# Replacements in a minibinder against a Micrococcales glycosyltransferase

Target, a glycosyltransferase from Micrococcales: MSPVLSIVIPMFDEQDVLPTLVARLRPVLQGLELPYEVLAIDDGSRDATPVLLQRYRRDWPELRVVRLRANAGHQAAISAGLAMAAGDWVVTLMPICKIPRGHRPDGRRRLGAQR

Starting binder: MKKPKILNVPLVFPEKTDETLKELEKIAKENEEALRAKGQDVPGSGIFDDTDEGMEKLKEKIKDFIENN

Modelled complex:
Amino acid sequence: MSPVLSIVIPMFDEQDVLPTLVARLRPVLQGLELPYEVLAIDDGSRDATPVLLQRYRRDWPELRVVRLRANAGHQAAISAGLAMAAGDWVVTLMPICKIPRGHRPDGRRRLGAQR
Amino acid sequence: MKKPKILNVPLVFPEKTDETLKELEKIAKENEEALRAKGQDVPGSGIFDDTDEGMEKLKEKIKDFIENN
Repeated sequence: MSPVLSIVIPMFDEQDVLPTLVARLRPVLQGLELPYEVLAIDDGSRDATPVLLQRYRRDWPELRVVRLRANAGHQAAISAGLAMAAGDWVVTLMPICKIPRGHRPDGRRRLGAQR
Repeated sequence: MKKPKILNVPLVFPEKTDETLKELEKIAKENEEALRAKGQDVPGSGIFDDTDEGMEKLKEKIKDFIENN
């Protein structure tokens, strides 16, 4: 059975926000009372993000995890999720909690240079 | 191939300052513009936070999106 709603979430080094995100988002989506899927697009994370995502899959069957080989940027991660989304309606959800000051999170080799 | 209807949702976690809100609005607008350049009709959603009120507003926004598209 195809989902009606696909949630596409680009993720890069989101280990700190993921527990809160899941705790907040899952009741919202379940309360819609319609078939849904969540596409978590791991954009080459170097922290615990992929481990946490696999743990959430154990008890959240609507969660699909896609891991990109390397960080390609949130627009590329969104595009990958859109290509895989099965829903008639898609929500691209950007969990933005920390904006690096004077930091460029694109193609730099300084991964994990958060303060 | 079916062309899905897309809603872009920026969701703020705990450091809600004037600077972070301005940057989030910029990122959300850039995402919406990139999606529109691919031929997607992307309505604006506003910014949602991780409070109970923010999550309730998010749920209603998604419901309205599905009901009106």

All structures and effects described here are computational predictions, and none has been measured in the lab.

## L7R + E30K

Binder L7 lies in the strand, forming backbone hydrogen bonds with target V90 and T92 and packing against V91. E30, in the first helix, only grazes target Q75. Together, the replacements likely disfavor complex formation, and the starting binder remains the working design. The variant has no reliable pose. A charged arginine beside target V91 is a plausible cause, but E30K may contribute.

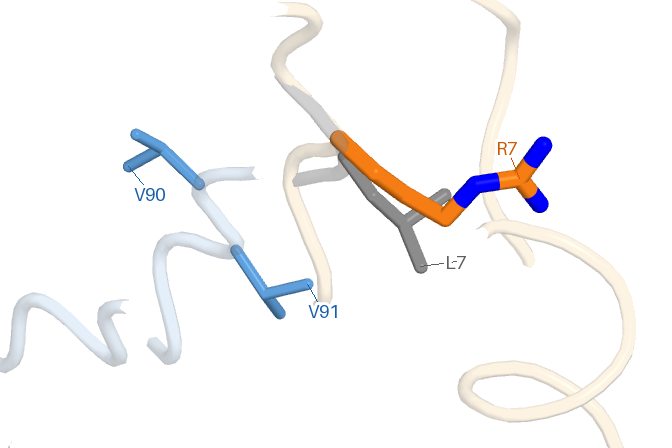
L7R beside target V90 and V91, with the old side chain gray, the new one orange and target residues blue. The close-ups each come from a single predicted structure, whose polar contacts are dashed; the discussion ignores those that don't recur across predictions.

## Q40Y

Binder Q40 sits in a loop and makes no lasting contact with the target. Against the working design, Q40Y is predicted to give a far better binder, and it is carried forward. Y40 packs against target L82. Binder I6 also gains contact with target T92, while binder L7 loses a hydrogen bond to it. The aromatic ring probably helps by covering nonpolar surface that glutamine leaves unused.

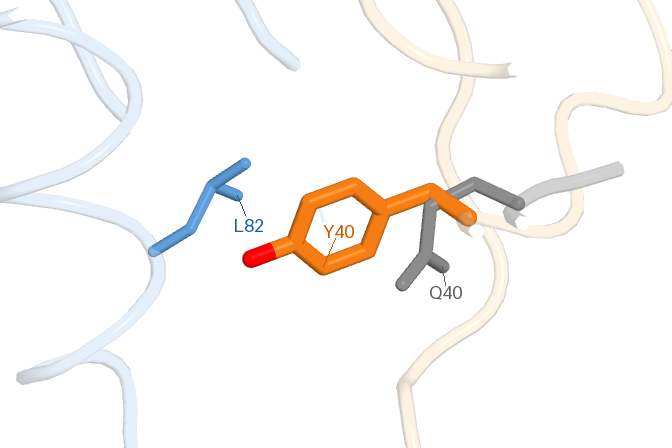
Q40Y with target L82.

## M1P + K3R + P14I

Binder M1, K3 and P14 are loop residues, none in steady contact with the target. With these replacements, predicted binding improves, and all three join the working design. P1 and R3 remain unengaged, but I14 packs against target C97, K98 and I99. Binder I27 loses contact with target I96, and binder D50 loses a salt bridge to target R24. The added packing makes P14I the likeliest contributor, although no variant isolates it.

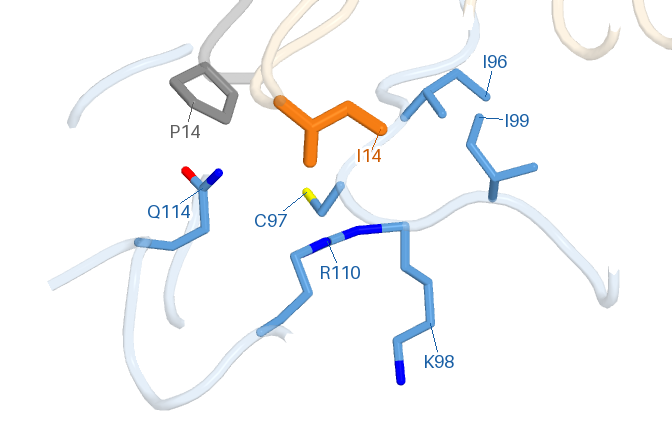
P14I near target I96, C97, K98, I99, R110 and Q114, with the old binder laid onto the new pose.

## L11Q

Binder L11, in the strand, packs against target L93 and forms backbone hydrogen bonds with target M94 and I96. With L11Q, the binder likely ranks far below the working design, so leucine stays. Q11 keeps the backbone bonds but loses the L93 packing. Binder I14, T20 and E23 also lose contact with target I99. Strand pairing alone seems insufficient here, with a polar amide a poor substitute for leucine's hydrophobic fit.

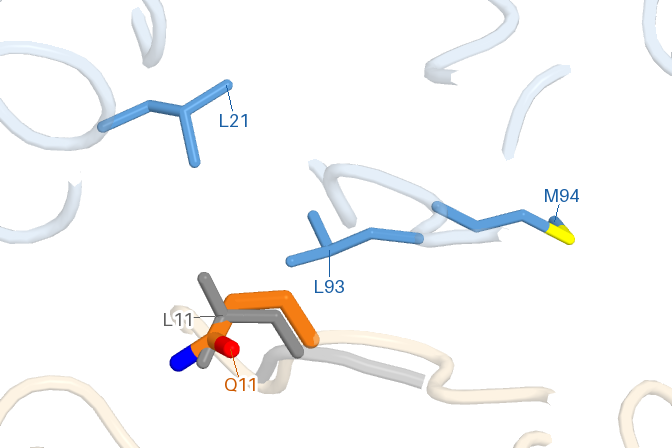
L11Q among target L21, L93 and M94.

## I66V + N69R

Binder I66, in the second helix, packs against target L5 and W89, while the terminal N69 just brushes W89. There is reason to expect that this pair makes binding weaker, and it is set aside. V66 keeps W89 but no longer reaches L5, and R69 now rests against W89. Shortening isoleucine may cost more than the arginine adds, though their effects are not separated.

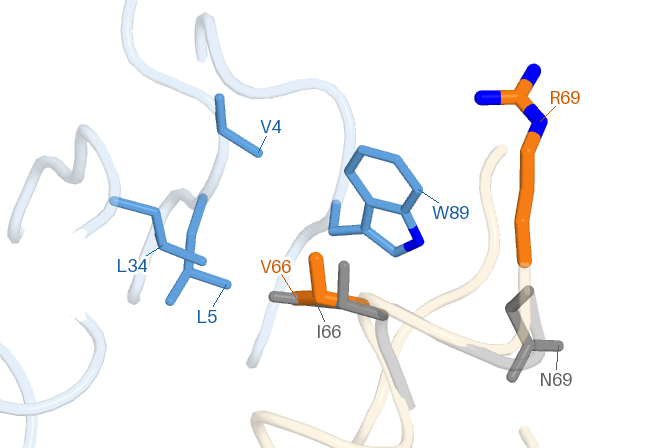
I66V + N69R with target V4, L5, L34 and W89.

## T51D + I66E

Binder T51, in a loop, makes marginal contact with target R24, and I66 lies against target L5 and W89. Introduced into the working design, the pair produces a large predicted loss in binding and is dropped. No dependable pose emerges. Glutamate would put a charge on the hydrophobic L5 and W89 patch, a likely penalty, though T51D cannot be excluded.

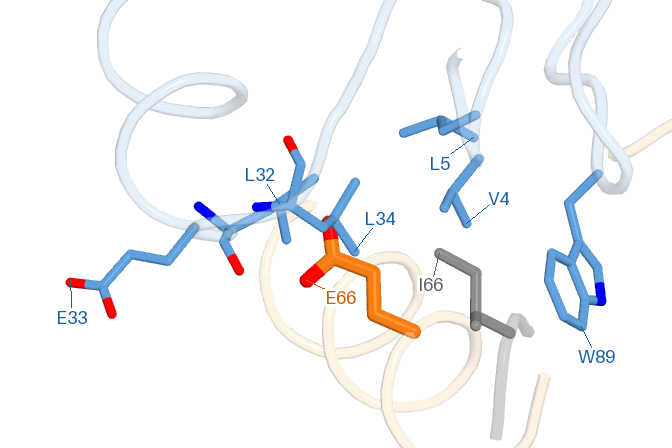
I66E near target V4, L5, L32, E33, L34 and W89, with the variant laid onto the earlier design's pose.

## L11R + Y40M

Binder L11 packs against target L93 and pairs with the target backbone, while binder Y40 covers target L82. These replacements likely disfavor complex formation strongly, and neither is kept. R11 touches target I96 but loses both the L93 packing and the backbone bonds to M94 and I96. Binder F13 shifts from target V17 and T20 toward R24. Since M40 still contacts L82, the charged residue in the strand is the stronger suspect.

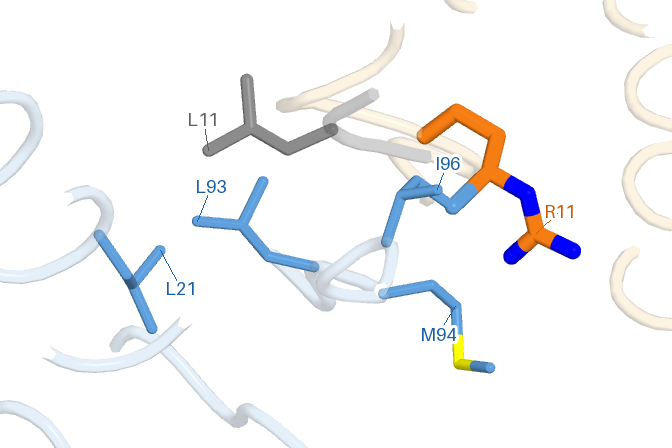
L11R among target L21, L93, M94 and I96.

## D52E

Binder D52, in the second helix, forms a salt bridge with target R24. Against the working design, D52E is predicted to leave the binder essentially unchanged, and aspartate is retained. E52 has no persistent target contact, but binder D50 takes up a salt bridge with R24. The neighboring acid appears to compensate.

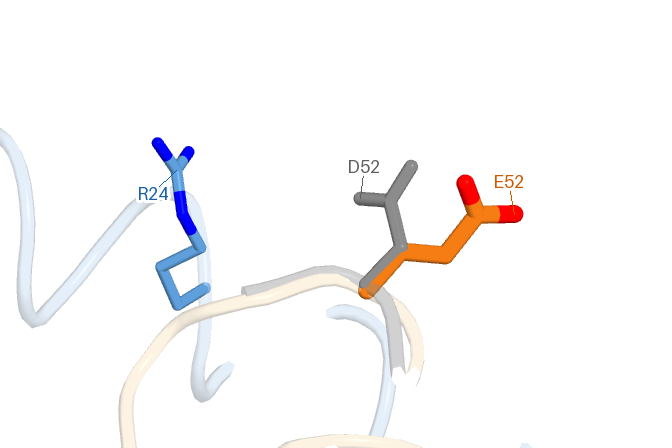
D52E with target R24.

## K59D + F65L + N69V

In the binder's second helix, K59 packs against target V28 and G31, and F65 against target W89 and V91. Binder N69 lightly touches W89. With these replacements, predicted binding weakens sharply, so the working design stands. D59 only skims target V28 and L32, and V69 makes no steady contact. L65 keeps W89 and adds a backbone hydrogen bond to it, but loses V91. The binder's first helix also loses contacts with target I99. Reduced nonpolar coverage by the shorter side chains may explain the drop.

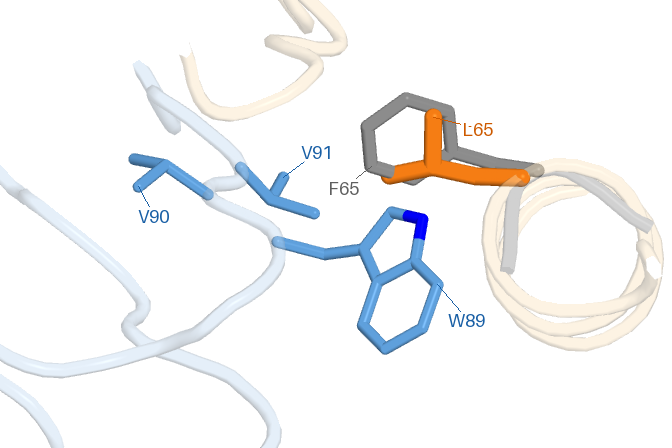
F65L beside target W89, V90 and V91.

## L11F + K63R + F65W

Binder L11 contacts target L93, K63 in the second helix lies against target L32, and F65 packs on target W89 and V91. With these replacements, the binder likely ranks far below the working design, and the variant is discarded. F11 keeps its contacts and adds target L21. R63 keeps L32 and hydrogen-bonds to the backbone of target G31, while W65 trades V91 for V90. These contacts do not explain the loss, although the larger rings may fit poorly.

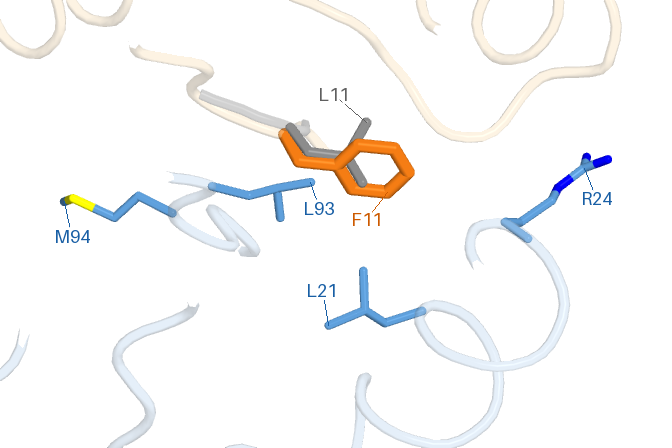
L11F among target L21, R24, L93 and M94.

## A34S

Binder A34, in the first helix, is barely within reach of target Q75. There is reason to expect that A34S makes binding neither stronger nor weaker, and alanine stays. S34 forms a hydrogen bond with Q75. That bond may merely replace the ones both groups would make with water.

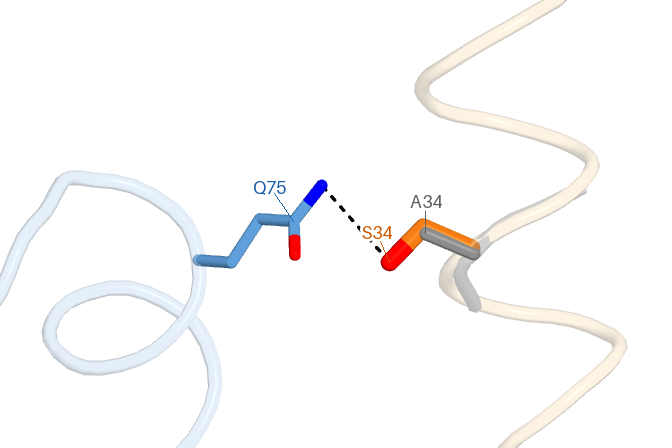
A34S with target Q75.

## Y40I

Binder Y40 packs against target L82 from its loop. Introduced into the working design, Y40I produces a predicted loss in binding, so tyrosine is kept. I40 scarcely touches L82, and contacts shift elsewhere, with binder P4 leaving target V90 and binder L24 leaving target I99. Hydrophobicity alone seems inadequate: the short, branched side chain probably lacks tyrosine's reach.

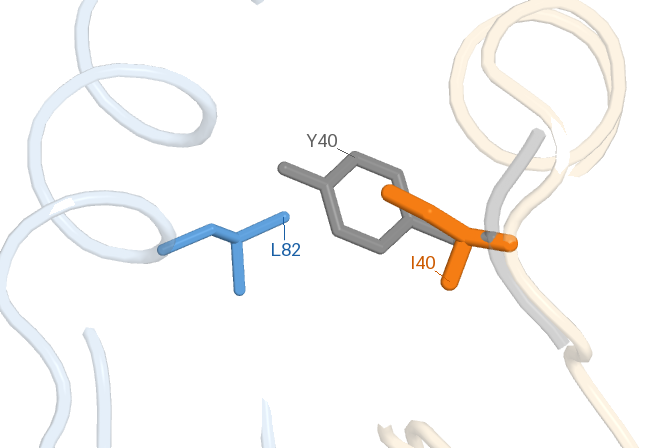
Y40I with target L82.

## F13Y + E19Y

Binder F13, just past the strand, packs against target V17, T20, L21 and P95 and forms backbone hydrogen bonds with I96. E19, in the first helix, has no stable contact. The pair likely disfavors complex formation strongly and is not adopted. Y13 preserves the old contacts, and Y19 packs against target I96 and K98. However, binder I14 loses target C97 and K98, and binder K5 loses its backbone pairing with target V90. Either a buried hydroxyl at 13 or crowding by Y19 could be responsible.

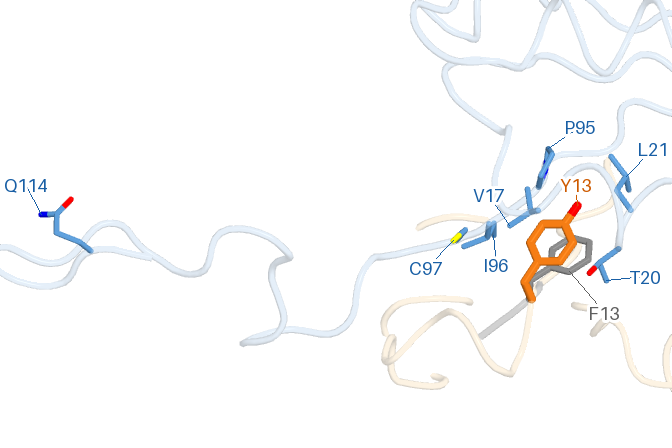
F13Y with target V17, T20, L21, P95, I96, C97 and Q114.

## E19M + N31F + I62M

In the binder's first helix, E19 is unengaged and N31 hydrogen-bonds to target H74. In the second, I62 packs against target L5 and L32. Against the working design, this combination is predicted to give a poorer binder, and it is left behind. M19 stays unengaged, F31 trades the hydrogen bond for packing on target H74 and M94, and M62 moves to target L29 and V91. Binder I14 loses target C97, K98 and I99. The new packing apparently fails to offset these losses.

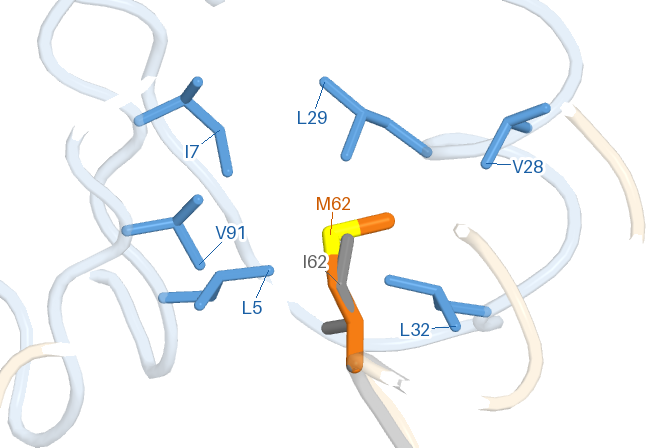
I62M among target L5, I7, V28, L29, L32 and V91.

## K16L + E32I

Neither binder K16, in a loop, nor E32, in the first helix, contacts the target consistently. With both replaced, predicted binding improves, and the variant becomes the working design. L16 only grazes target L111, and I32 makes no steady contact. Contact with target V91 passes from binder F65 to I62, and binder E23 loses target I99. These small shifts offer no clear explanation for the gain.

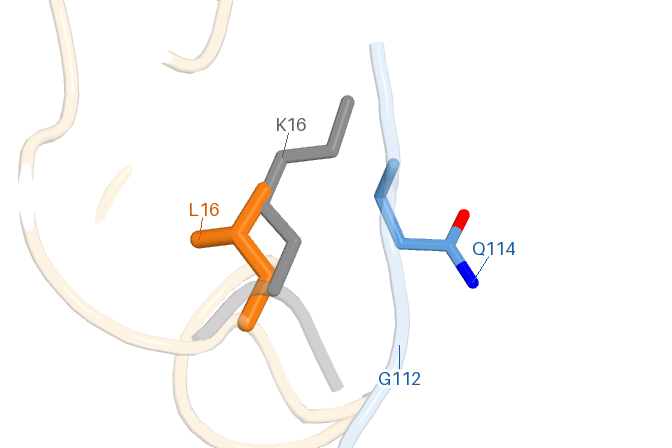
K16L near target G112 and Q114.

## L24H + F65P

Binder L24, in the first helix, packs against target I96, and F65, in the second, against target W89. With these replacements, the binder likely ranks far below the working design, and both are rejected. The pose is too uncertain to assign contacts. Histidine brings polarity to a hydrophobic contact, while proline removes an aromatic ring and can disrupt a helix, so either could be at fault.

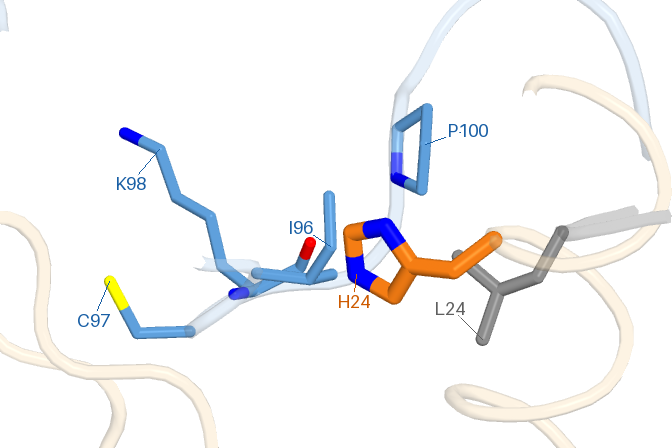
L24H near target I96, C97, K98 and P100, with the variant laid onto the earlier design's pose.

## The resulting design

The best design carries M1P + K3R + P14I + K16L + E32I + Q40Y. It is predicted to bind far better than the starting binder, with a confidently modelled interface.

Final binder: PKRPKILNVPLVFIELTDETLKELEKIAKENIEALRAKGYDVPGSGIFDDTDEGMEKLKEKIKDFIENN

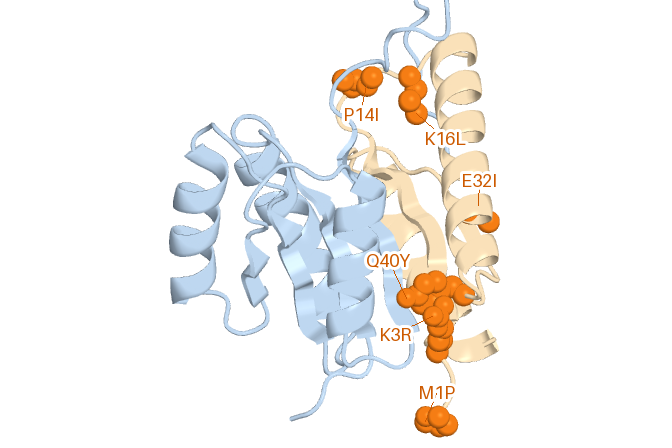
The whole final complex, with the target pale blue, the binder pale orange and side chains that differ from the start as orange spheres.

## What the predictions favor

The predictions favor a binder strand, K5 through L11, that pairs with the target backbone from D88 to I96 and presents hydrophobic L7, V9 and L11 to target V91 and L93. Leucine is preferred at 11: glutamine alone is strongly unfavorable, and variants containing arginine or phenylalanine there also fare much worse.

In the binder's loops, tyrosine at 40 covers target L82 and outperforms glutamine and isoleucine. F13 sits against target V17, T20, L21 and P95, and I14 extends the packing to target C97 through I99, though its benefit is seen only in combination.

The helices supply further nonpolar contacts: binder L24 against target I96, I62 and I66 against target L5, and F65 and I66 against target W89. An acidic residue near target R24 appears adequate at either binder position 50 or 52, while an extra hydrogen bond to target Q75 brings no predicted gain.

The changes to avoid are polar or charged side chains at the hydrophobic contacts, shorter ones along the second helix, and proline within it. Most of these warnings rest on combined replacements, so the blame on any single position remains an inference.